# Binding the sheet edge of TsaE

An exposed β-strand poses a double chemical problem: its backbone offers hydrogen bonds that water already satisfies, and its side chains mix oily groups with charged ones. How should a partner meet both? Our target is TsaE, a tRNA threonylcarbamoyladenosine biosynthesis protein from Kordiimonadales, and the site spans such a strand, a neighboring helix and the end of the chain.

The target sequence: MTTPFLMFEAIDEASMQALAQRLAGLVGAGDLIALAGDLGAGKSTFARALVRALLKENTAEVPSPTFTLVQGYEPEGAPAIYHADLYRLKDPEEIYDLGLEDARDEALLLIEWPDRLPADWLDDALVLRLTLPEESARGTRRLEFYGAPRWDVRLKGLAA

The starting 76-residue minibinder: MTPDEILDRVREEVPNEDMHPTIMRDKDGKDFLVVFLYNHETGEYDVFSVEIDLEDEEDIEEKIEEIVEMVRERLQ

Predicted starting complex, target first:
Amino acid sequence: MTTPFLMFEAIDEASMQALAQRLAGLVGAGDLIALAGDLGAGKSTFARALVRALLKENTAEVPSPTFTLVQGYEPEGAPAIYHADLYRLKDPEEIYDLGLEDARDEALLLIEWPDRLPADWLDDALVLRLTLPEESARGTRRLEFYGAPRWDVRLKGLAA
Amino acid sequence: MTPDEILDRVREEVPNEDMHPTIMRDKDGKDFLVVFLYNHETGEYDVFSVEIDLEDEEDIEEKIEEIVEMVRERLQ
């Protein structure tokens, strides 16, 4: 994951919501989406927007999965979604106790703090990195997309 | 012009709360001026995109005018 295949400069919250909605139409069962970046860069905000778009519910409650590390959603007519925040994962082996490995082929996995994952989980993942530039007067971010070439192909329609 | 200045120009030309511009770069290093426009009829975002040369001020002005016109036509 050394060079992004897409990069958005100066993206604001509304543009991130738009991007999340469009991304929701391009992802599905068997996909792992990893959200990386600095604390406060907007990972949870993007995660919430994506889950709401996948649920087709703009006001859906998307609680932080701090207590259980994982929150599941069962939208009608669509694959299950597992939203995990791995910041508090104590031992990498604990990932196998969360039920996510069994769910990988049937659900969409949305993972915050993916550096806590075993490295091979990211081989086929879409990785989004959010950074807040030092002098962002409007609260805008840089958002970078990383992944194997199949993700570049799948996301051709994201901003075109 | 900087990316922020370009985006400010688009916002000034189309003062609309549903219109959200950004700059995208693809894997080949090409830059695009992109606008997301919320469509209240569909509940989805329409997307407008033009390739832009960030090192050419004349091209920047042309592409701002181009994407602004696309968005204005959609808003009619």

Every structure and verdict here comes from computation, with no affinity measured. Each variant is compared with the parent sequence, the best design up to that point. Target residues are marked as such, and all others belong to the binder.

## The paired strand and the face of the sheet

We begin with H20F, R25M and V34W. H20, on the binder's first strand, rests against target A14 and S15. R25 pairs its backbone with target M7, and V34, on the second strand, grazes target A159. In which direction do these mutations push predicted binding?

Steeply downward, so we keep the parent. M25 preserves the pairing and W34 reaches target F8 and L158, but F20 loses target S15, and T22 shifts its hydrogen bond from target E9 to A10. Added bulk may displace the sheet, though no single mutation can be blamed.

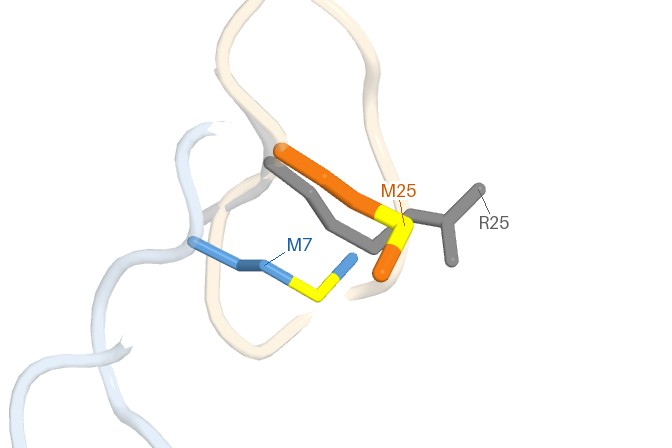
R25M beside target M7, with the old side chain gray, the new one orange and target residues blue. The close-ups each come from a single predicted structure, whose polar contacts are dashed; some don't hold up in repeat predictions, and the text doesn't count them.

Take I23A with V47T. I23 pairs its backbone with target E9, while V47, on the third strand, touches target R22, A159 and A160. Would you expect affinity to go up or down?

Neither, the model suggests, and the parent stays. A23 keeps the pairing, which needs no particular side chain. T47, similar in shape to valine, keeps both alanine contacts and hydrogen-bonds to target R22.

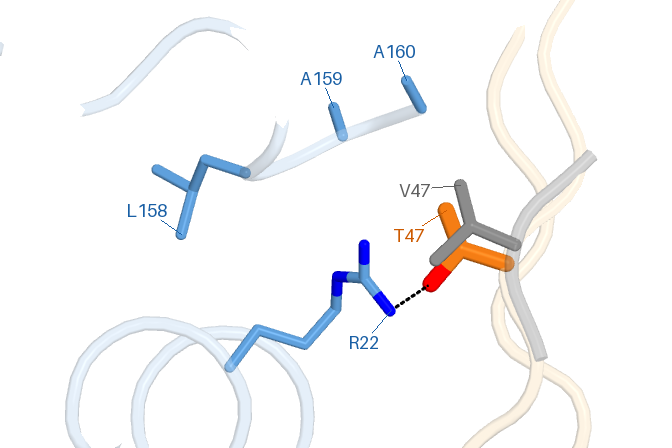
V47T among target R22, L158, A159 and A160.

M24 lies against target L6 and F8, and G43 offers a backbone hydrogen bond to target Q21. What is the net effect of M24E with G43N?

A large predicted loss, and the variant is dropped. No reliable bound arrangement emerges. Burying a carboxylate against oily side chains is plausibly costly, but replacing the flexible glycine could also matter.

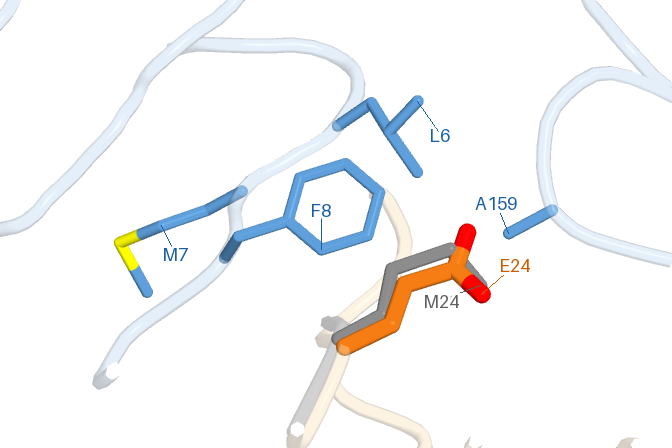
M24E near target L6, F8 and A159.

## The helix and the nonpolar contacts

D4, in the binder's first helix, forms a salt bridge with target R138, while S49, on the third strand, only brushes target A159. Does D4K with S49D reduce binding?

No, predicted binding holds, and we stay with the parent. K4 has no lasting target contact, D8 also loses its bridge to target R138, and D49 meets target A160. Those exposed bridges seem dispensable, unless new contacts compensate.

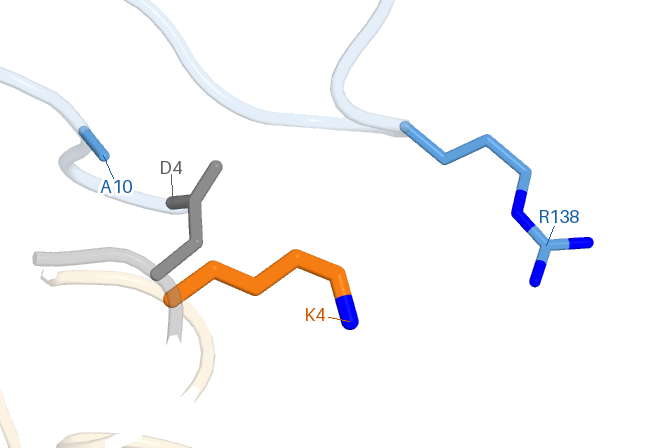
D4K with target A10 and R138.

Now consider T22F, Y45N and V47W. T22 touches target F8 and hydrogen-bonds to the backbone of target E9. Y45, on the third strand, covers target A18 and Q21, and V47 sits by target R22 and the terminal alanines. Which way does binding move?

Far downward in the prediction, so none is kept. The model cannot settle on a complex. Two large rings may crowd the interface while another is removed, and these effects cannot be separated.

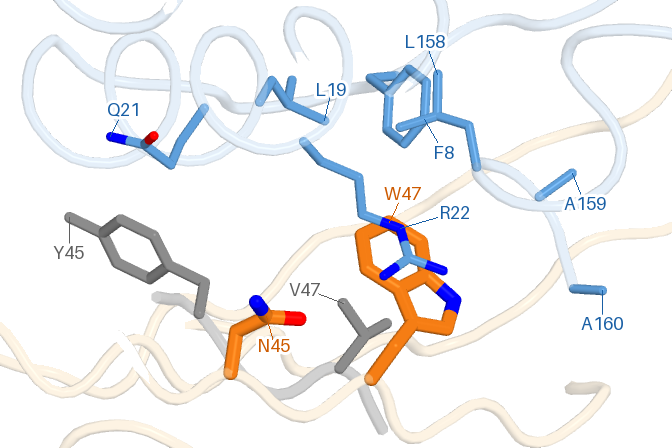
V47W and Y45N amid target F8, L19, Q21, R22 and A159.

M24K changes the residue against target L6 and F8, and F36Q changes a second-strand ring lying on target A18 and R22. What is your guess, up or down?

Sharply down, as computed, and the parent stands. Again there is no trustworthy placement. Both mutations make nonpolar contacts polar, probably leaving little reward for shedding water.

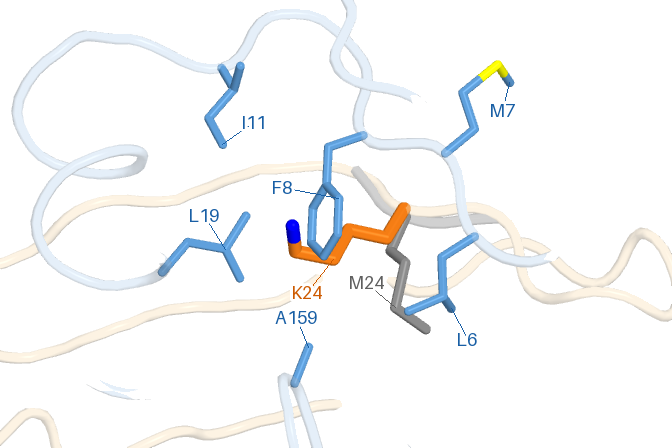
M24K overlaid on the parent's pose, near target L6, F8, I11 and L19.

## Along the three strands

I23 pairs with target E9, and V34 hardly reaches target A159. What is the net effect of I23K with V34I?

Essentially none is predicted, so neither is adopted. I34 makes fuller contact with target A159, but K23 only skims the target strand and loses the pairing. Lysine finds no salt bridge with target E9, a reminder that nearby opposite charges need not meet.

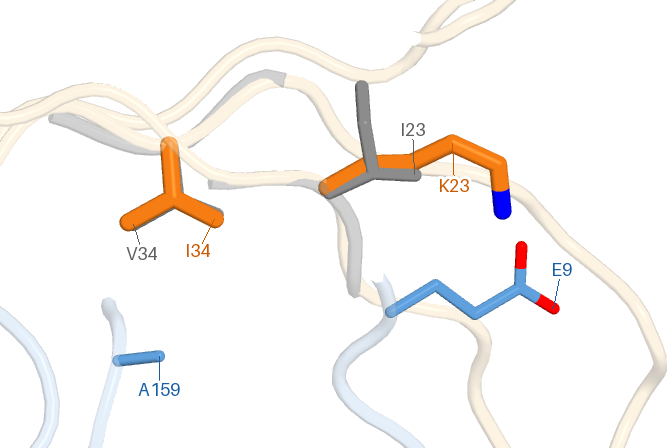
I23K and V34I with target E9 and A159.

R25 both pairs with and leans on target M7, while E44, on the third strand, grazes target Q21. Does R25E with E44D weaken binding?

No, it holds in the model, and the parent remains. E25 keeps both interactions despite the like charge of target E9 nearby, and D44 stays peripheral. The backbone at position 25 apparently matters more than its charge.

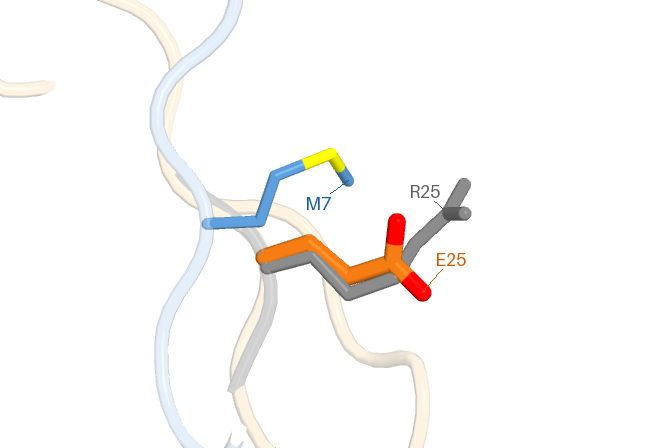
R25E beside target M7.

Next come L7I, F36I and E44D. L7, in the first helix, brushes target A10, F36 covers target A18 and R22, and E44 just reaches target Q21. Where do they push binding?

Nowhere; the prediction stays put, as does the parent. I7 and D44 remain marginal, while I36 contacts target A18 and L19. A nonpolar side chain may suffice here without being aromatic.

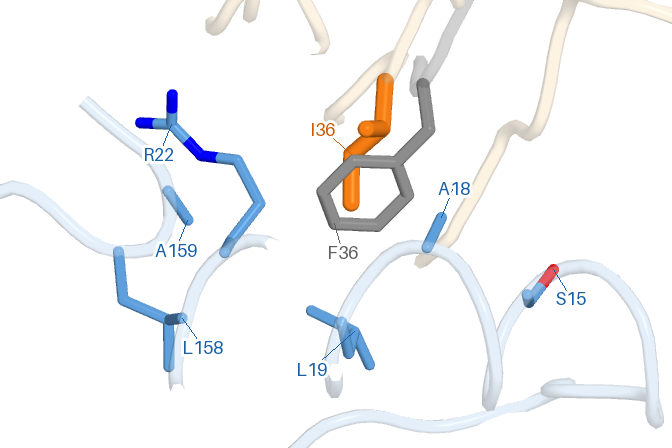
F36I facing target S15, A18, L19 and R22.

## Where helix and sheet meet the target

D4R alters a salt-bridge partner of target R138, and M24I alters the contact with target L6 and F8. Do you think affinity rises or falls?

It is predicted to fall, and we discard the variant. R4 merely grazes target A137. I24 retains both nonpolar neighbors, yet T22 and I23 lose their hydrogen bonds to target E9. Since a positive residue at position 4 was tolerated earlier, branched isoleucine disturbing the strand is the likelier, though unproven, cause.

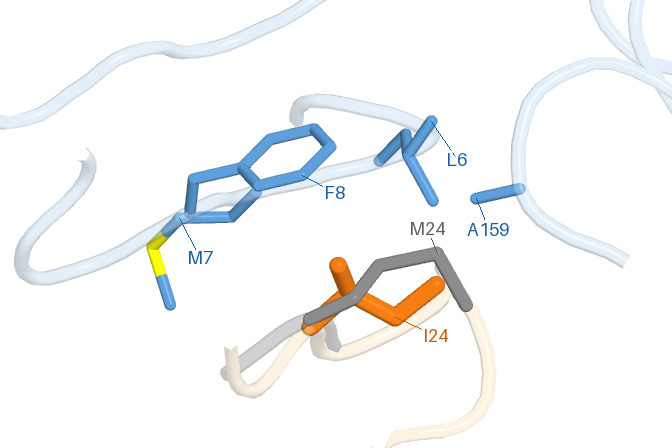
M24I against target L6, M7 and F8.

Try V34M, G43N and Y45Q. V34 is barely within reach of target A159, G43 bonds to target Q21, and Y45 covers target A18 and Q21 while its backbone bonds to target Q21 and R22. What is the net result?

A heavy computed loss, leaving the parent in place. M34 reaches target F8 and N43 keeps its bond, but Q45 retains only target A18. Losing the tyrosine's grip on the helix is a reasonable explanation, although both G43N variants have fared badly too.

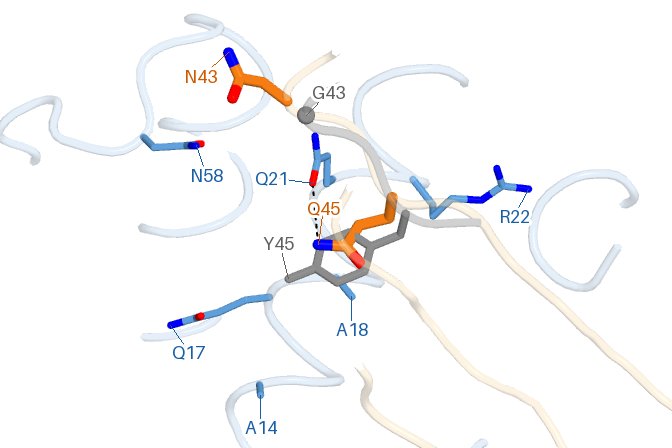
Y45Q and G43N near target A14, Q17, A18, Q21 and R22.

D8 bridges to target R138, M24 contacts target L6 and F8, and R25 pairs with target M7. Does combining D8W, M24K and R25V reduce binding?

Yes, severely by this prediction, and nothing is carried forward. No dependable complex appears. Every variant with a charge at position 24 has ended this way, suggesting that the patch resists charge, though each had other mutations.

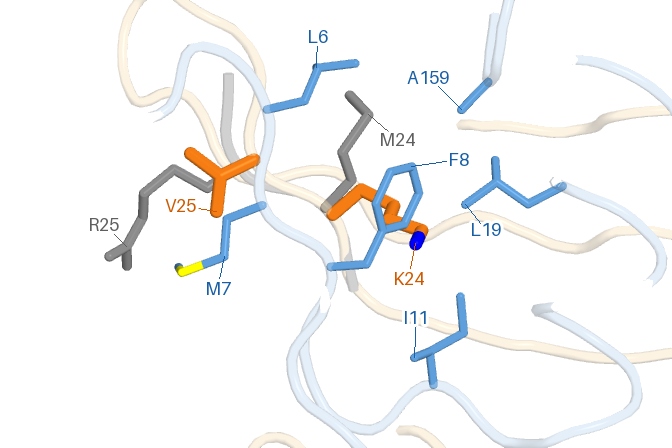
M24K and R25V superimposed on the parent's pose, with target L6, M7, F8 and I11.

R11, in the first helix, bridges to target D12 but sits near the like charge of target R138. T22 touches target F8 and bonds to the backbone of target E9. In which direction do R11F and T22V push binding?

Upward, the model says, and this becomes the parent sequence. F11 makes no persistent target contact, V22 touches target F8 and I11, and F36 gains target L19 and A159. Swapping a hydroxyl for a methyl probably suits this oily pocket, though relief of arginine repulsion may contribute.

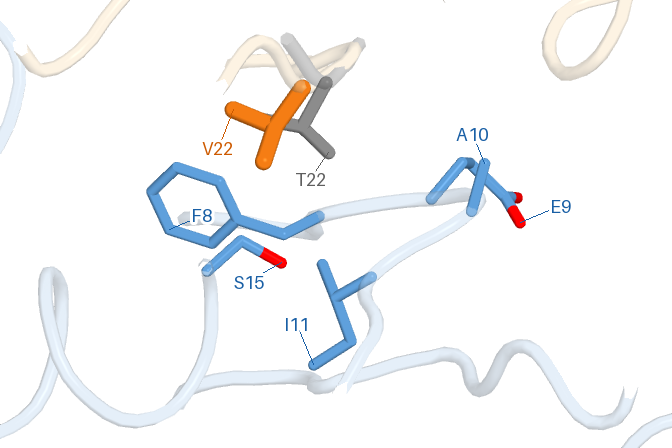
T22V among target F8, E9, A10, I11 and S15.

On that new parent, consider P3K, D4E and V47A. P3, in the first helix, grazes target A10, D4 lies against target R138, and V47 touches target R22, A159 and A160. Would you call this up or down?

Up, as predicted affinity goes, and all three enter the parent. K3 forms a salt bridge with target E9, while E4 and A47 keep their predecessors' neighbors. S49 now bonds to the backbone of target A159, and Y45 regains a bond to target Q21. The new bridge or a closer fit around alanine could be responsible.

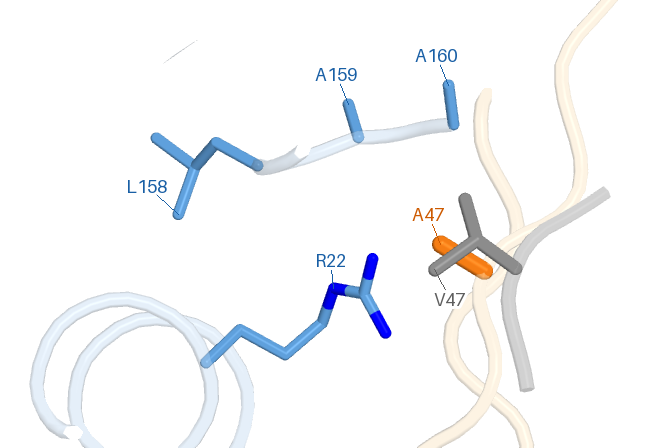
V47A beside target R22, L158, A159 and A160.

## The rim and the central strand

S49 hydrogen-bonds to the backbone of target A159, whereas the terminal Q76 has no regular target partner. What is the net effect of S49N with Q76A?

No predicted effect to speak of, so the parent is retained. N49 makes the same bond and A76 stays out of contact. Either small polar side chain seems able to serve at position 49.

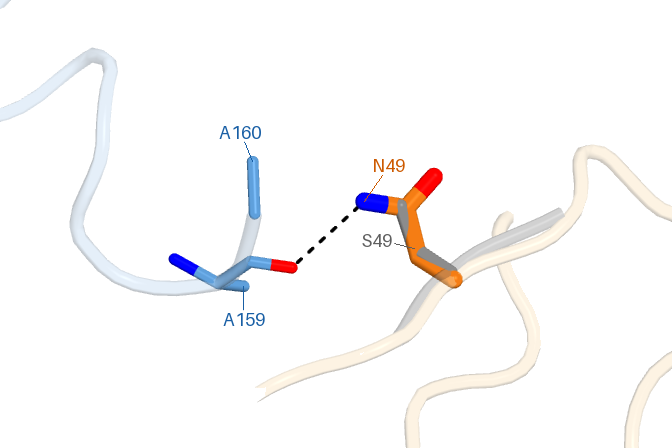
S49N next to target A159 and A160.

K27, in a loop, pairs its backbone with target F5 and bridges to target D152, while E44 rests on target Q21. Does K27R with E44D reduce binding?

No, modelled binding is maintained, and the parent is unchanged. R27 reproduces the lysine's interactions. D44 hydrogen-bonds to target Q21 as Y45 loses its own bond there, perhaps an even exchange.

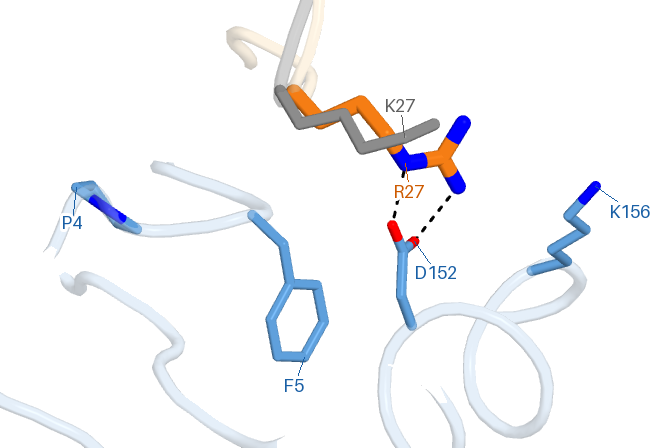
R27 replacing K27 among target P4, F5, D152 and K156.

V22 sits against target F8 and I11, and M24 against target L6, F8 and A159. Which way do V22I and M24F push binding?

Strongly downward in the computation, so the parent prevails. Both new residues keep the same neighbors, but K27 loses its packing against target D152, and S49 its bond to target A159. Extra bulk may wedge the surfaces apart, although the contacts alone do not explain so large a drop.

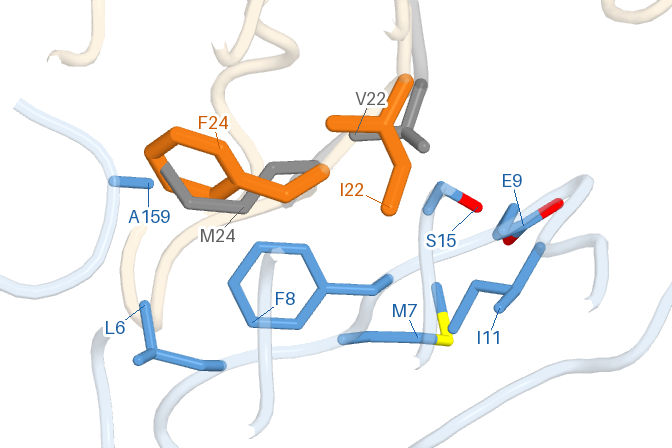
M24F and V22I against target L6, F8, I11 and A159.

## What this surface asks of a binder

The best design overall carries P3K, D4E, R11F, T22V and V47A, and has a confidently modelled interface: MTKEEILDRVFEEVPNEDMHPVIMRDKDGKDFLVVFLYNHETGEYDAFSVEIDLEDEEDIEEKIEEIVEMVRERLQ

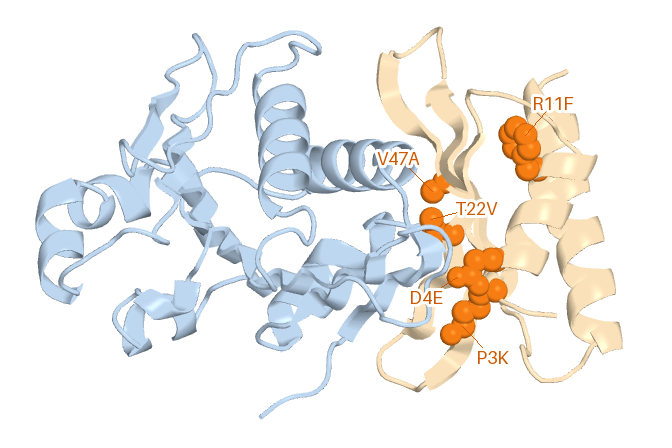
The whole final complex, with the target pale blue, the binder pale orange and side chains that differ from the start as orange spheres.

The predictions favor a strand whose backbone pairs with target E9, M7 and F5 through positions 23, 25 and 27. Side chains at 23 and 25 can vary. Against target L6, F8 and I11, the preferred combination is compact valine at 22 and flexible methionine at 24.

Along the target helix, they favor a nonpolar residue at 36, glycine at 43 and tyrosine at 45. Near the target's terminal alanines, a small residue suits 47 and a hydrogen-bond donor suits 49. At the rim, positive side chains at 3 and 27 complement target E9 and D152, while the bridges to target R138 appear optional.

The changes to avoid, judging from variants that always combined mutations, are charge or branching at 24, large rings at 22, 24 or 47, and polar replacements for F36 or Y45.